A binder for this site has to cover nonpolar side chains that lie among lysines and arginines, on a surface built from both helices and strands. Burying the former can be rewarding, while burying the latter without a polar partner is costly. The target is a DUF6883 domain-containing protein from Phenylobacterium sp., and the binder is a 78-residue minibinder.

Target sequence: MRLPKGELAIVDDRKVIDYLLSSTHPIGRHKAQVFKSALGLTAEGAFFFKDELRRAAIEGEAEITGQDAYGVRFRIDFQLTLNSKTAVIRSAWLSPATDQPPVFLTAFVV

Starting binder: MEITIYRKDGFVYIEVDGKEYKLSKDKAIKFFKKNLLKKSLSLYFEVIFFIQEGPNQPFKFEASDKFVKKFLEDLKKQ

In silico complex, binder last:
């Protein structure tokens, strides 16, 4: 299925720049190392990654992974190519119970 | 102090302070709901997503010694 209101999806710049692609964040640095080794993707590529996440939210195949009082959680897998490397990115999204636009939660390199 | 979570053979393993604990996915989700949700909603969602959908790579995060002490006390009850 498509992510509900995916064209309005919110991807917080701080989540991308200061967490997922940050080499110094106490939690995110472990993910940042994987993005760097798999794709050469670092904070310098943050706008590219954000654009790809927003594209995935609009065009990607969304699968429900759970539901609770906060809303419905979705998985979207998409292929990312950068620096002549290709990886599958598994992204997590929350469609809030308040019927607001979905919010980007996190991503992994699969 | 670093906490490591990994998935193996349908179970969730939590490694902290040189000790390792094996939980079912359901028990692990309930454990983190009790011990992480109120501390950090964002980290809680990441950990739940990792348990359900994550890759073979471990998930790691750092926590204060105070948090780890309480975390271990509850973990031993599992």
């Amino acid at each position: 299925m498509r992510l509900p209101k995916g064209e309005l999806a919110i991807v917080d710049d701080r989540k991308v720049i200061d967490y997922l692609l940050s080499s110094t964040h106490p939690i995110g640095r472990h993910k940042a190392q994987v993005f760097k080794s798999a794709l050469g993707l670092t904070a310098e590529g943050a706008f590219f990654f954000k654009d790809e996440l927003r594209r995935a939210a609009i065009e990607g195949e969304a699968e429900i992974t759970g539901q609770d009082a906060y809303g419905v959680r979705f998985r979207i897998d998409f292929q990312l190519t950068l620096n002549s490397k290709t990886a599958v990115i598994r992204s997590a999204w929350l469609s809030p119970a308040t019927d607001q636009p979905p919010v980007f939660l996190t991503a992994f390199v699969v | 102090m670093e906490i490591t979570i990994y998935r193996k053979d349908g179970f969730v393993y939590i490694e902290v302070d040189g000790k390792e604990y094996k939980l079912s996915k359901d028990k692990a989700i309930k454990f983190f709901k009790k011990n992480l949700l109120k501390k950090s909603l964002s980290l809680y969602f990441e950990v739940i997503f990792f348990i359900q959908e994550g890759p073979n790579q471990p998930f790691k995060f750092e926590a204060s010694d105070k948090f780890v002490k309480k975390f271990l006390e509850d973990l031993k009850k599992q």

All structures and outcomes here come from comparing predicted complexes, and none is measured.

The binder's second helix initially lays F45 and F49 against the target's strands, while its E46 pairs with the target's K31. Every replacement is in the binder, and each trial is judged against the best design so far.

Trial 1 combines F45K, Q52Y and F59E and is predicted to impair binding severely. No reliable complex emerges. Binder F45 had rested on the target's Y70, R73, L94 and L105, and F59 on its K31. A lysine probably suits that first, largely nonpolar patch poorly, though the three effects cannot be separated.

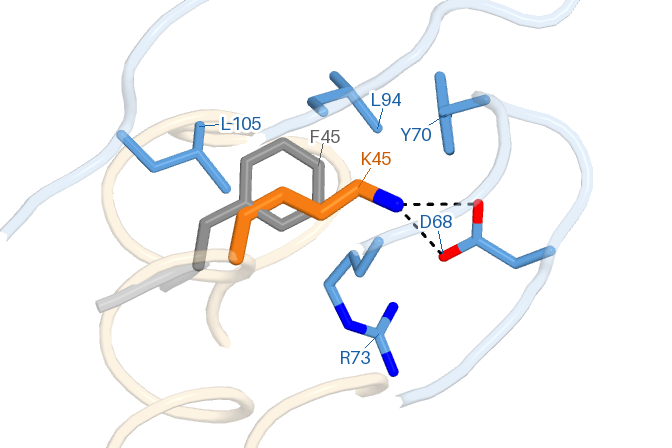
F45K near target Y70, R73, L94 and L105, with the old side chain gray, the new one orange and target residues blue. Here and below, any dashes link polar atoms that lie close in one sampled model; only those that persist from model to model count as bonds in the text.

In trial 2, L43V, E46N and F49W are computed to be highly unfavorable, leaving the placement uncertain. Asparagine cannot keep the salt bridge to target K31, tryptophan may crowd the site around target A92 and F108, and valine has less reach toward target I27.

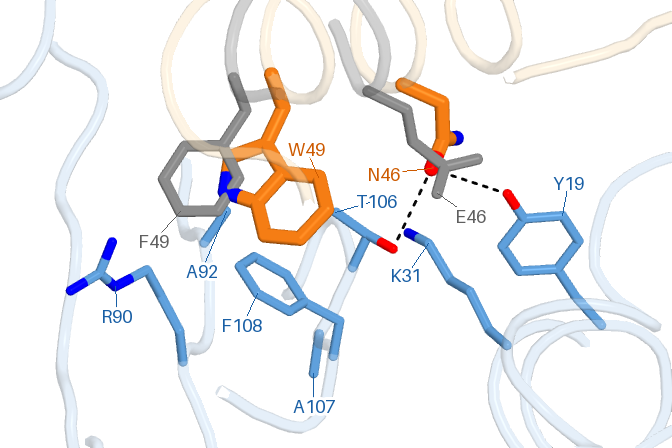
F49W and E46N with target Y19, K31, A92 and F108.

Trial 3 introduces E2P, E46P and E53D, and is predicted to impair binding greatly. Docking is again unreliable. Proline probably disturbs the second helix, and it cannot supply the glutamate's hydrogen bonds to target Y19 and T106.

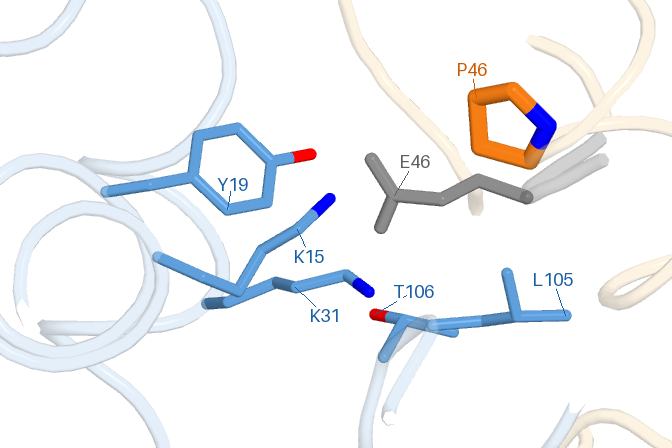
E46P, overlaid on the earlier pose, with target Y19, K31 and T106.

L41N, F59V and F61L, in trial 4, are computed to be unfavorable. The original residues covered the target's Y70, K31 and I27, respectively. Each replacement offers less nonpolar surface, which may explain why no dependable pose results.

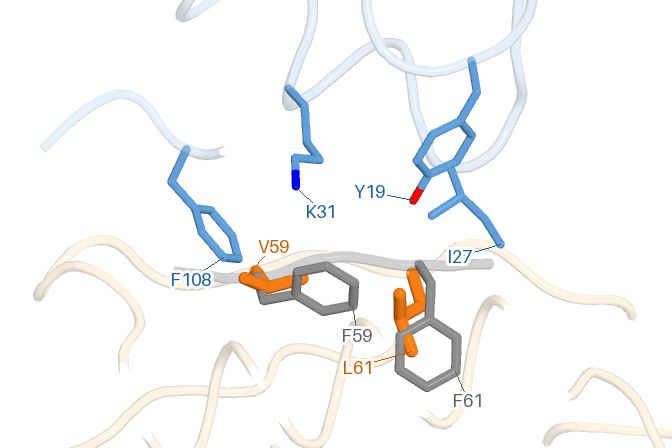
F59V and F61L with target I27, K31 and F108.

Trial 5 joins L41N with F45L and E53R and is predicted to impair binding sharply. The binder finds no clear position. Its E53 had paired with the target's R75, so an arginine there could turn attraction into repulsion.

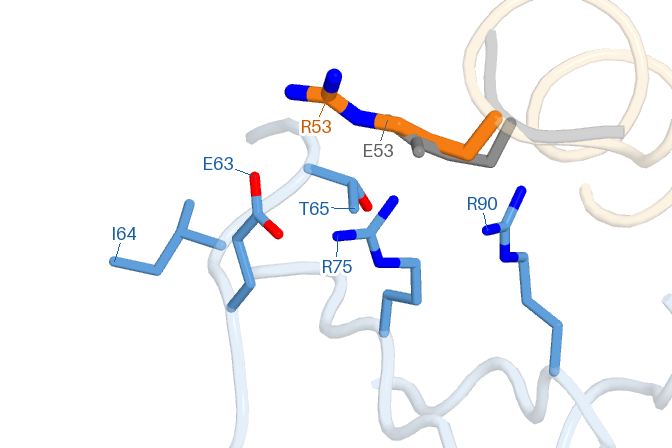
E53R with target T65, R75 and R90.

Trial 6 makes L41R, Q57R and E62D, which together are predicted to improve binding. Binder R41 still lies on target Y70, and D62 retains the salt bridge to target R29. The clearest change is in the loop, where Q57 only grazed the target but R57 rests on its V34 and hydrogen bonds to the backbone of its V109. That longer reach plausibly contributes, and all three replacements are carried forward.

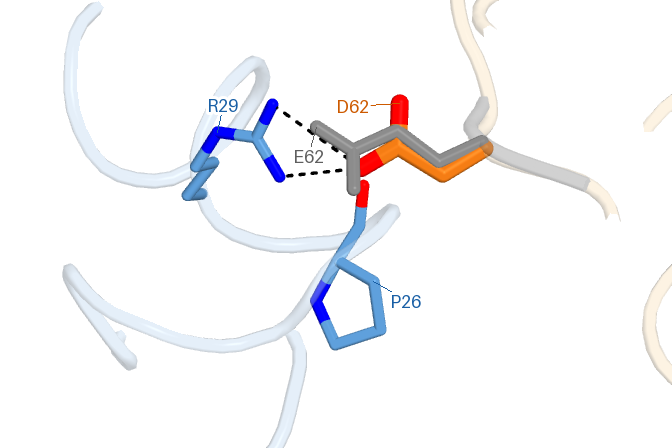
E62D with target P26 and R29.

For trial 7, F45I, Q52W and F61Y are computed to be unfavorable. The branched isoleucine merely brushes target L105, giving up the ring's broad coverage, and tryptophan loses a hydrogen bond to the backbone of target T65. Binder Y61 keeps the contact with target I27.

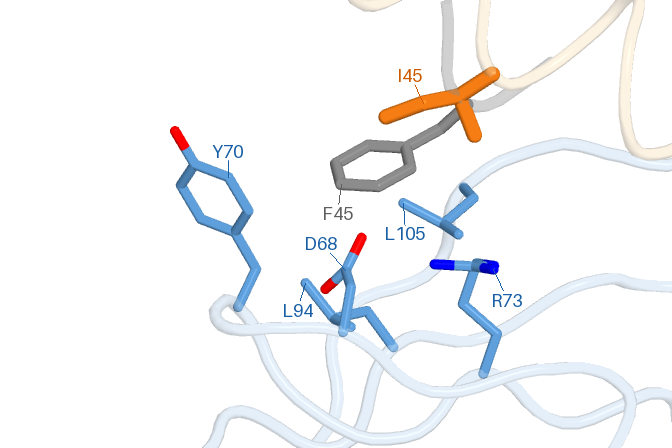
F45I with target Y70, R73, L94 and L105.

Trial 8, with F45M, F49Y and R57E, is predicted to impair binding heavily. No trustworthy pose is available to inspect. Glutamate cannot donate arginine's side-chain hydrogen bonds to the target backbone, and both central phenylalanines change as well.

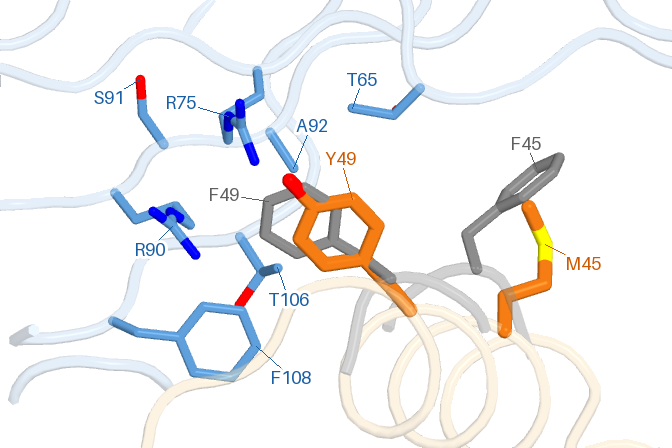
F49Y and F45M with target R75, R90, A92 and F108.

F50Y, E53A and K60L make up trial 9, which is computed to be roughly neutral and is not kept. Binder Y50 gains contact with target F108, and L60 stays on target H30. Alanine gives up the salt bridge to target R75 but keeps its backbone hydrogen bond to target R90, suggesting that the charge is dispensable.

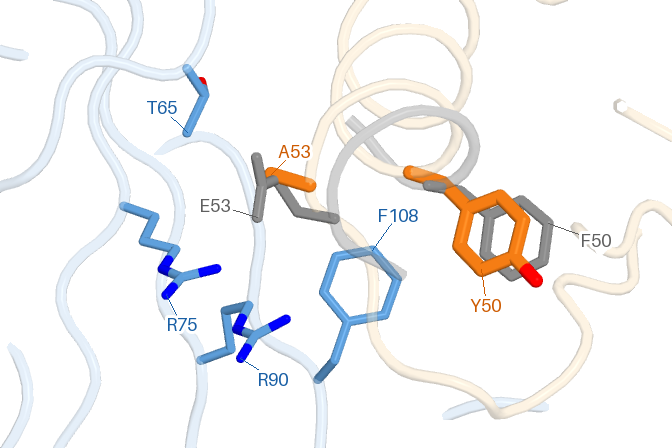
E53A and F50Y with target T65, R75, R90 and F108.

Trial 10 brings together E2K, F45D and E53A and is computed to be unfavorable. Binder D45 forms a salt bridge with target R73 but leaves target Y70 and L94, perhaps a poor exchange for nonpolar packing. Binder K2 makes no lasting contact, and its R41 now sits near the like-charged target R73.

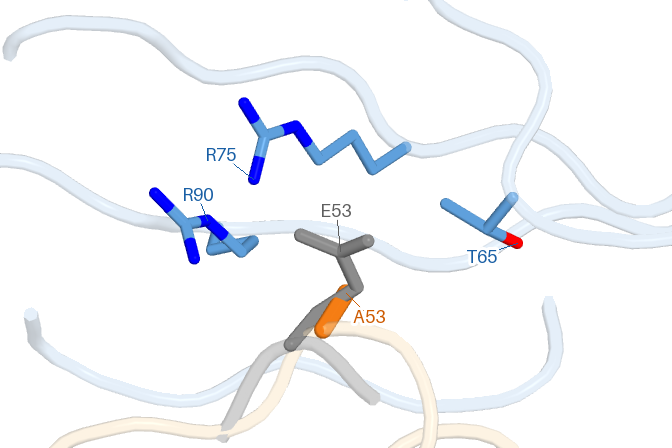
E53A with target T65, R75 and R90.

In trial 11, F45Q, E46K and P55N are predicted to impair binding markedly, with no settled pose. Lysine would face the target's K31 where an acid paired with it, and two polar amides replace groups that covered target L105 and F108.

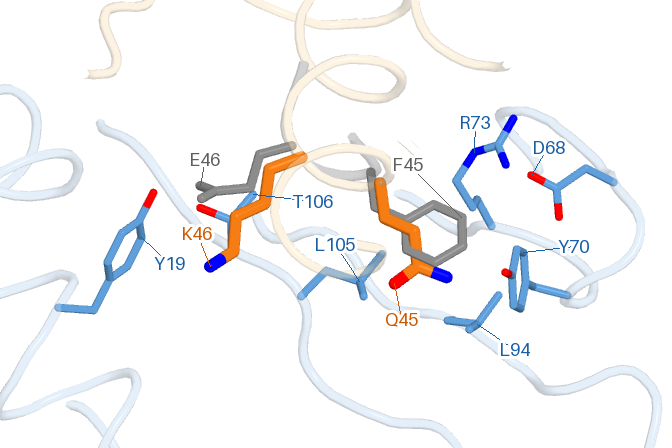
F45Q and E46K with target Y19, Y70, L105 and T106.

Trial 12 tests E46I, P55V and R57Q, a set computed to be very unfavorable. The complex is poorly defined. Isoleucine offers nothing polar to the target's Y19, T106 and K31, and glutamine reverses the earlier extension toward its V109.

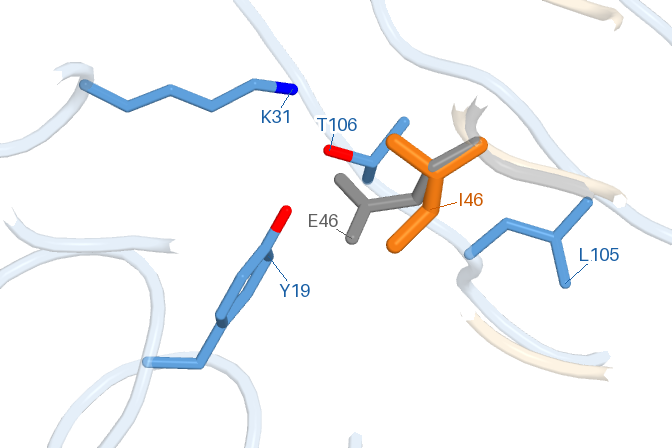
E46I with target Y19, K31 and T106.

E2I, Q52E and E53A, in trial 13, are predicted to improve binding. Binder I2 settles on target H30, while E52 meets target T65 and forms a salt bridge with target R73. A53 again keeps the backbone bond to target R90. Since E53A has also appeared in neutral and unfavorable sets, its companions are likelier sources of the gain. All three join the best design so far.

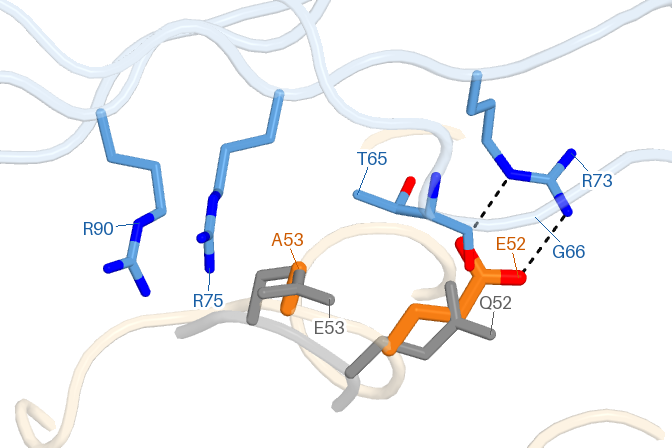
E53A and Q52E with target T65, R73, R75 and R90.

Trial 14 applies R41K, F49Y and R57Y and is computed to be strongly unfavorable. Binder K41 and Y57 preserve their predecessors' contacts, but Y49 loses target R90, and binder F45 slips off target L105. The added hydroxyl may fit poorly, although these modest shifts do not fully explain so large a drop.

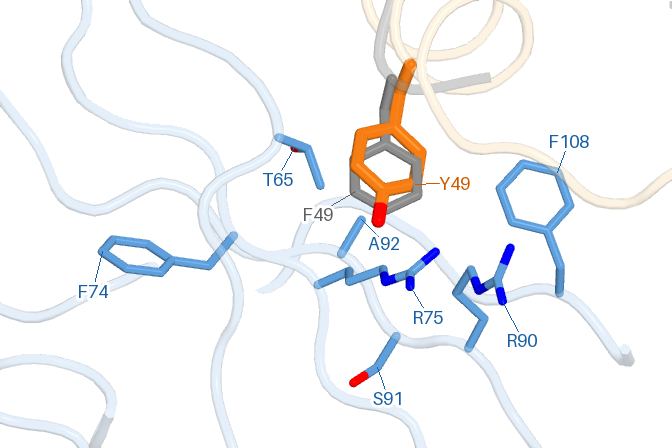
F49Y with target T65, R75, R90, A92 and F108.

With D26E, S42D and E46D, trial 15 is predicted to leave binding about unchanged and is set aside. Binder D42 turns a hydrogen bond with target K15 into a salt bridge, and the shorter D46 keeps the glutamate's polar partners. Binder position 26 stays off the interface, while its R57 loses packing against target V109.

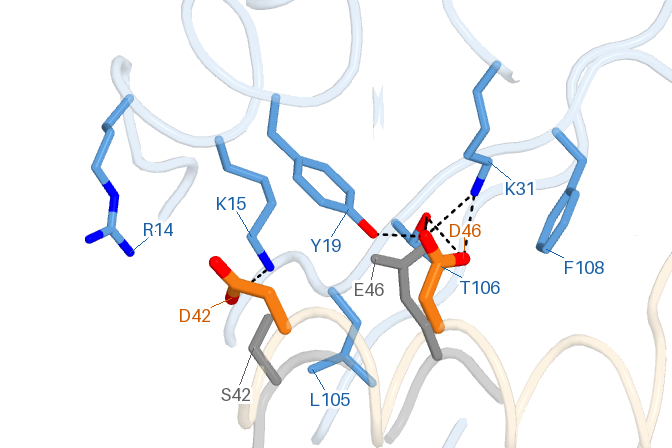
E46D and S42D with target K15, Y19, K31 and T106.

Trial 16 consists of F45L, I48K and E52L, and is computed to be about neutral, so it is not adopted. Binder L45 leaves target Y70 and L105, and L52 forfeits the salt bridge to target R73. New contacts from the binder's loop to target R90 and V110 may compensate, but the contacts alone do not account for this tolerance.

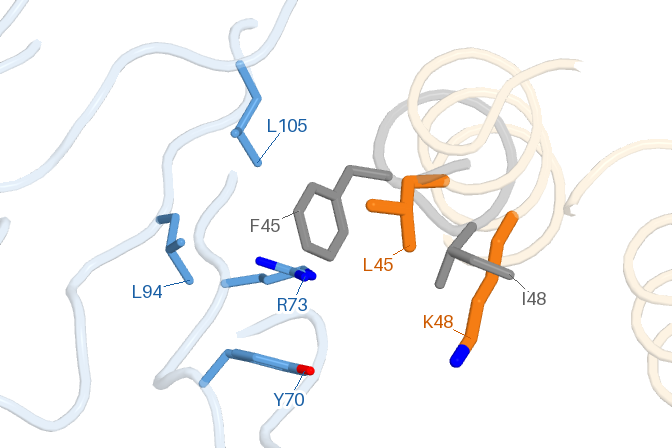
F45L and I48K with target Y70, R73, L94 and L105.

Trial 17 combines K38G, S42D and E46D and is computed to be favorable, so all three are retained. The aspartates engage target K15 and K31 as in trial 15, which points to having K38G in place of D26E as the difference. Neither lysine nor glycine at 38 holds a target contact. Glycine may let the binder's loop adjust, since its K33 now pairs with target D68, albeit near target R73, and its Y44 reaches target Y70.

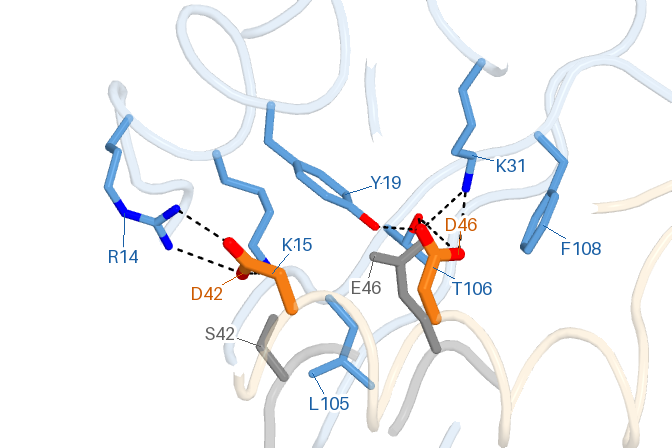
E46D and S42D with target K15, Y19, K31 and T106.

In trial 18, F45P, A53V and P55S are predicted to impair binding drastically. No convincing pose remains. Proline removes the ring covering target Y70 and L105 and probably distorts the helix, while serine offers little to target F108 and V110.

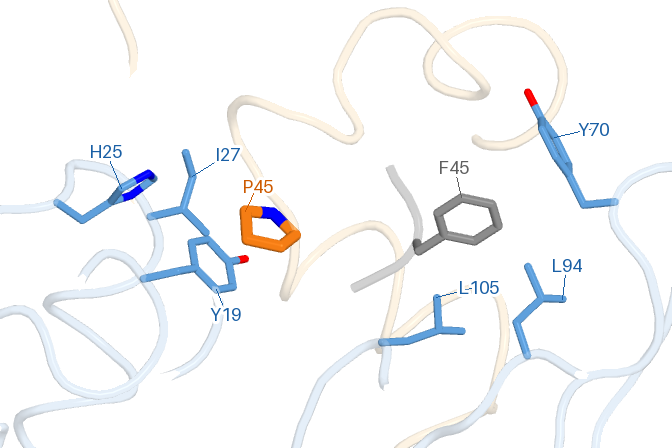
F45P, overlaid on the earlier pose, with target Y70, L94 and L105.

The best design overall comes from trial 17 and carries E2I, K38G, L41R, S42D, E46D, Q52E, E53A, Q57R and E62D. Its modelled interface is confident, and it is predicted to bind far better than the start.

Final binder: MIITIYRKDGFVYIEVDGKEYKLSKDKAIKFFKKNLLGKSRDLYFDVIFFIEAGPNRPFKFDASDKFVKKFLEDLKKQ

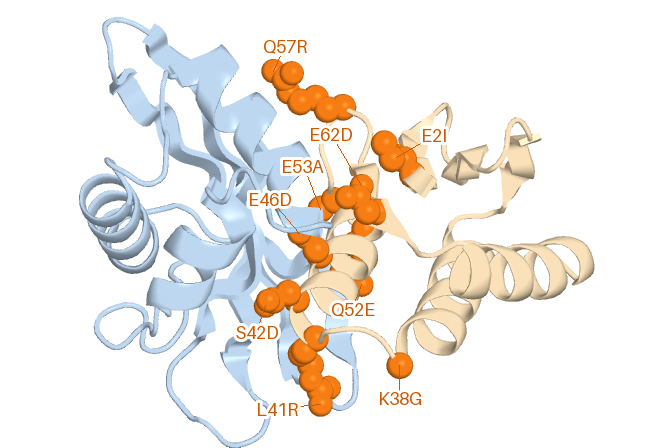
The final complex, with the target pale blue, the binder pale orange and side chains that differ from the start as orange spheres.

The predictions favor a binder helix with a nonpolar center and well-placed acids. Binder position 49 suits phenylalanine, lying across the target's R75, R90, A92 and F108. Phenylalanine also suits 45, over target Y70 and L105, although leucine is tolerated in one combination. Position 46 favors aspartate or glutamate, serving target Y19, T106 and K31 together. Acids at binder 42, 52 and 62 complement target K15, R73 and R29, whereas alanine suffices at 53, whose backbone makes the hydrogen bond.

Around this center, the models favor nonpolar binder residues at 2, 43, 55, 59 and 61 against target H30, I27 and F108, arginine at 57 reaching the target's terminal backbone, and glycine at 38. They argue against losing the acid at 46, enlarging F49, placing a charge at 45 or putting proline in the second helix. Because every trial changes several residues, these preferences are inferences from combinations.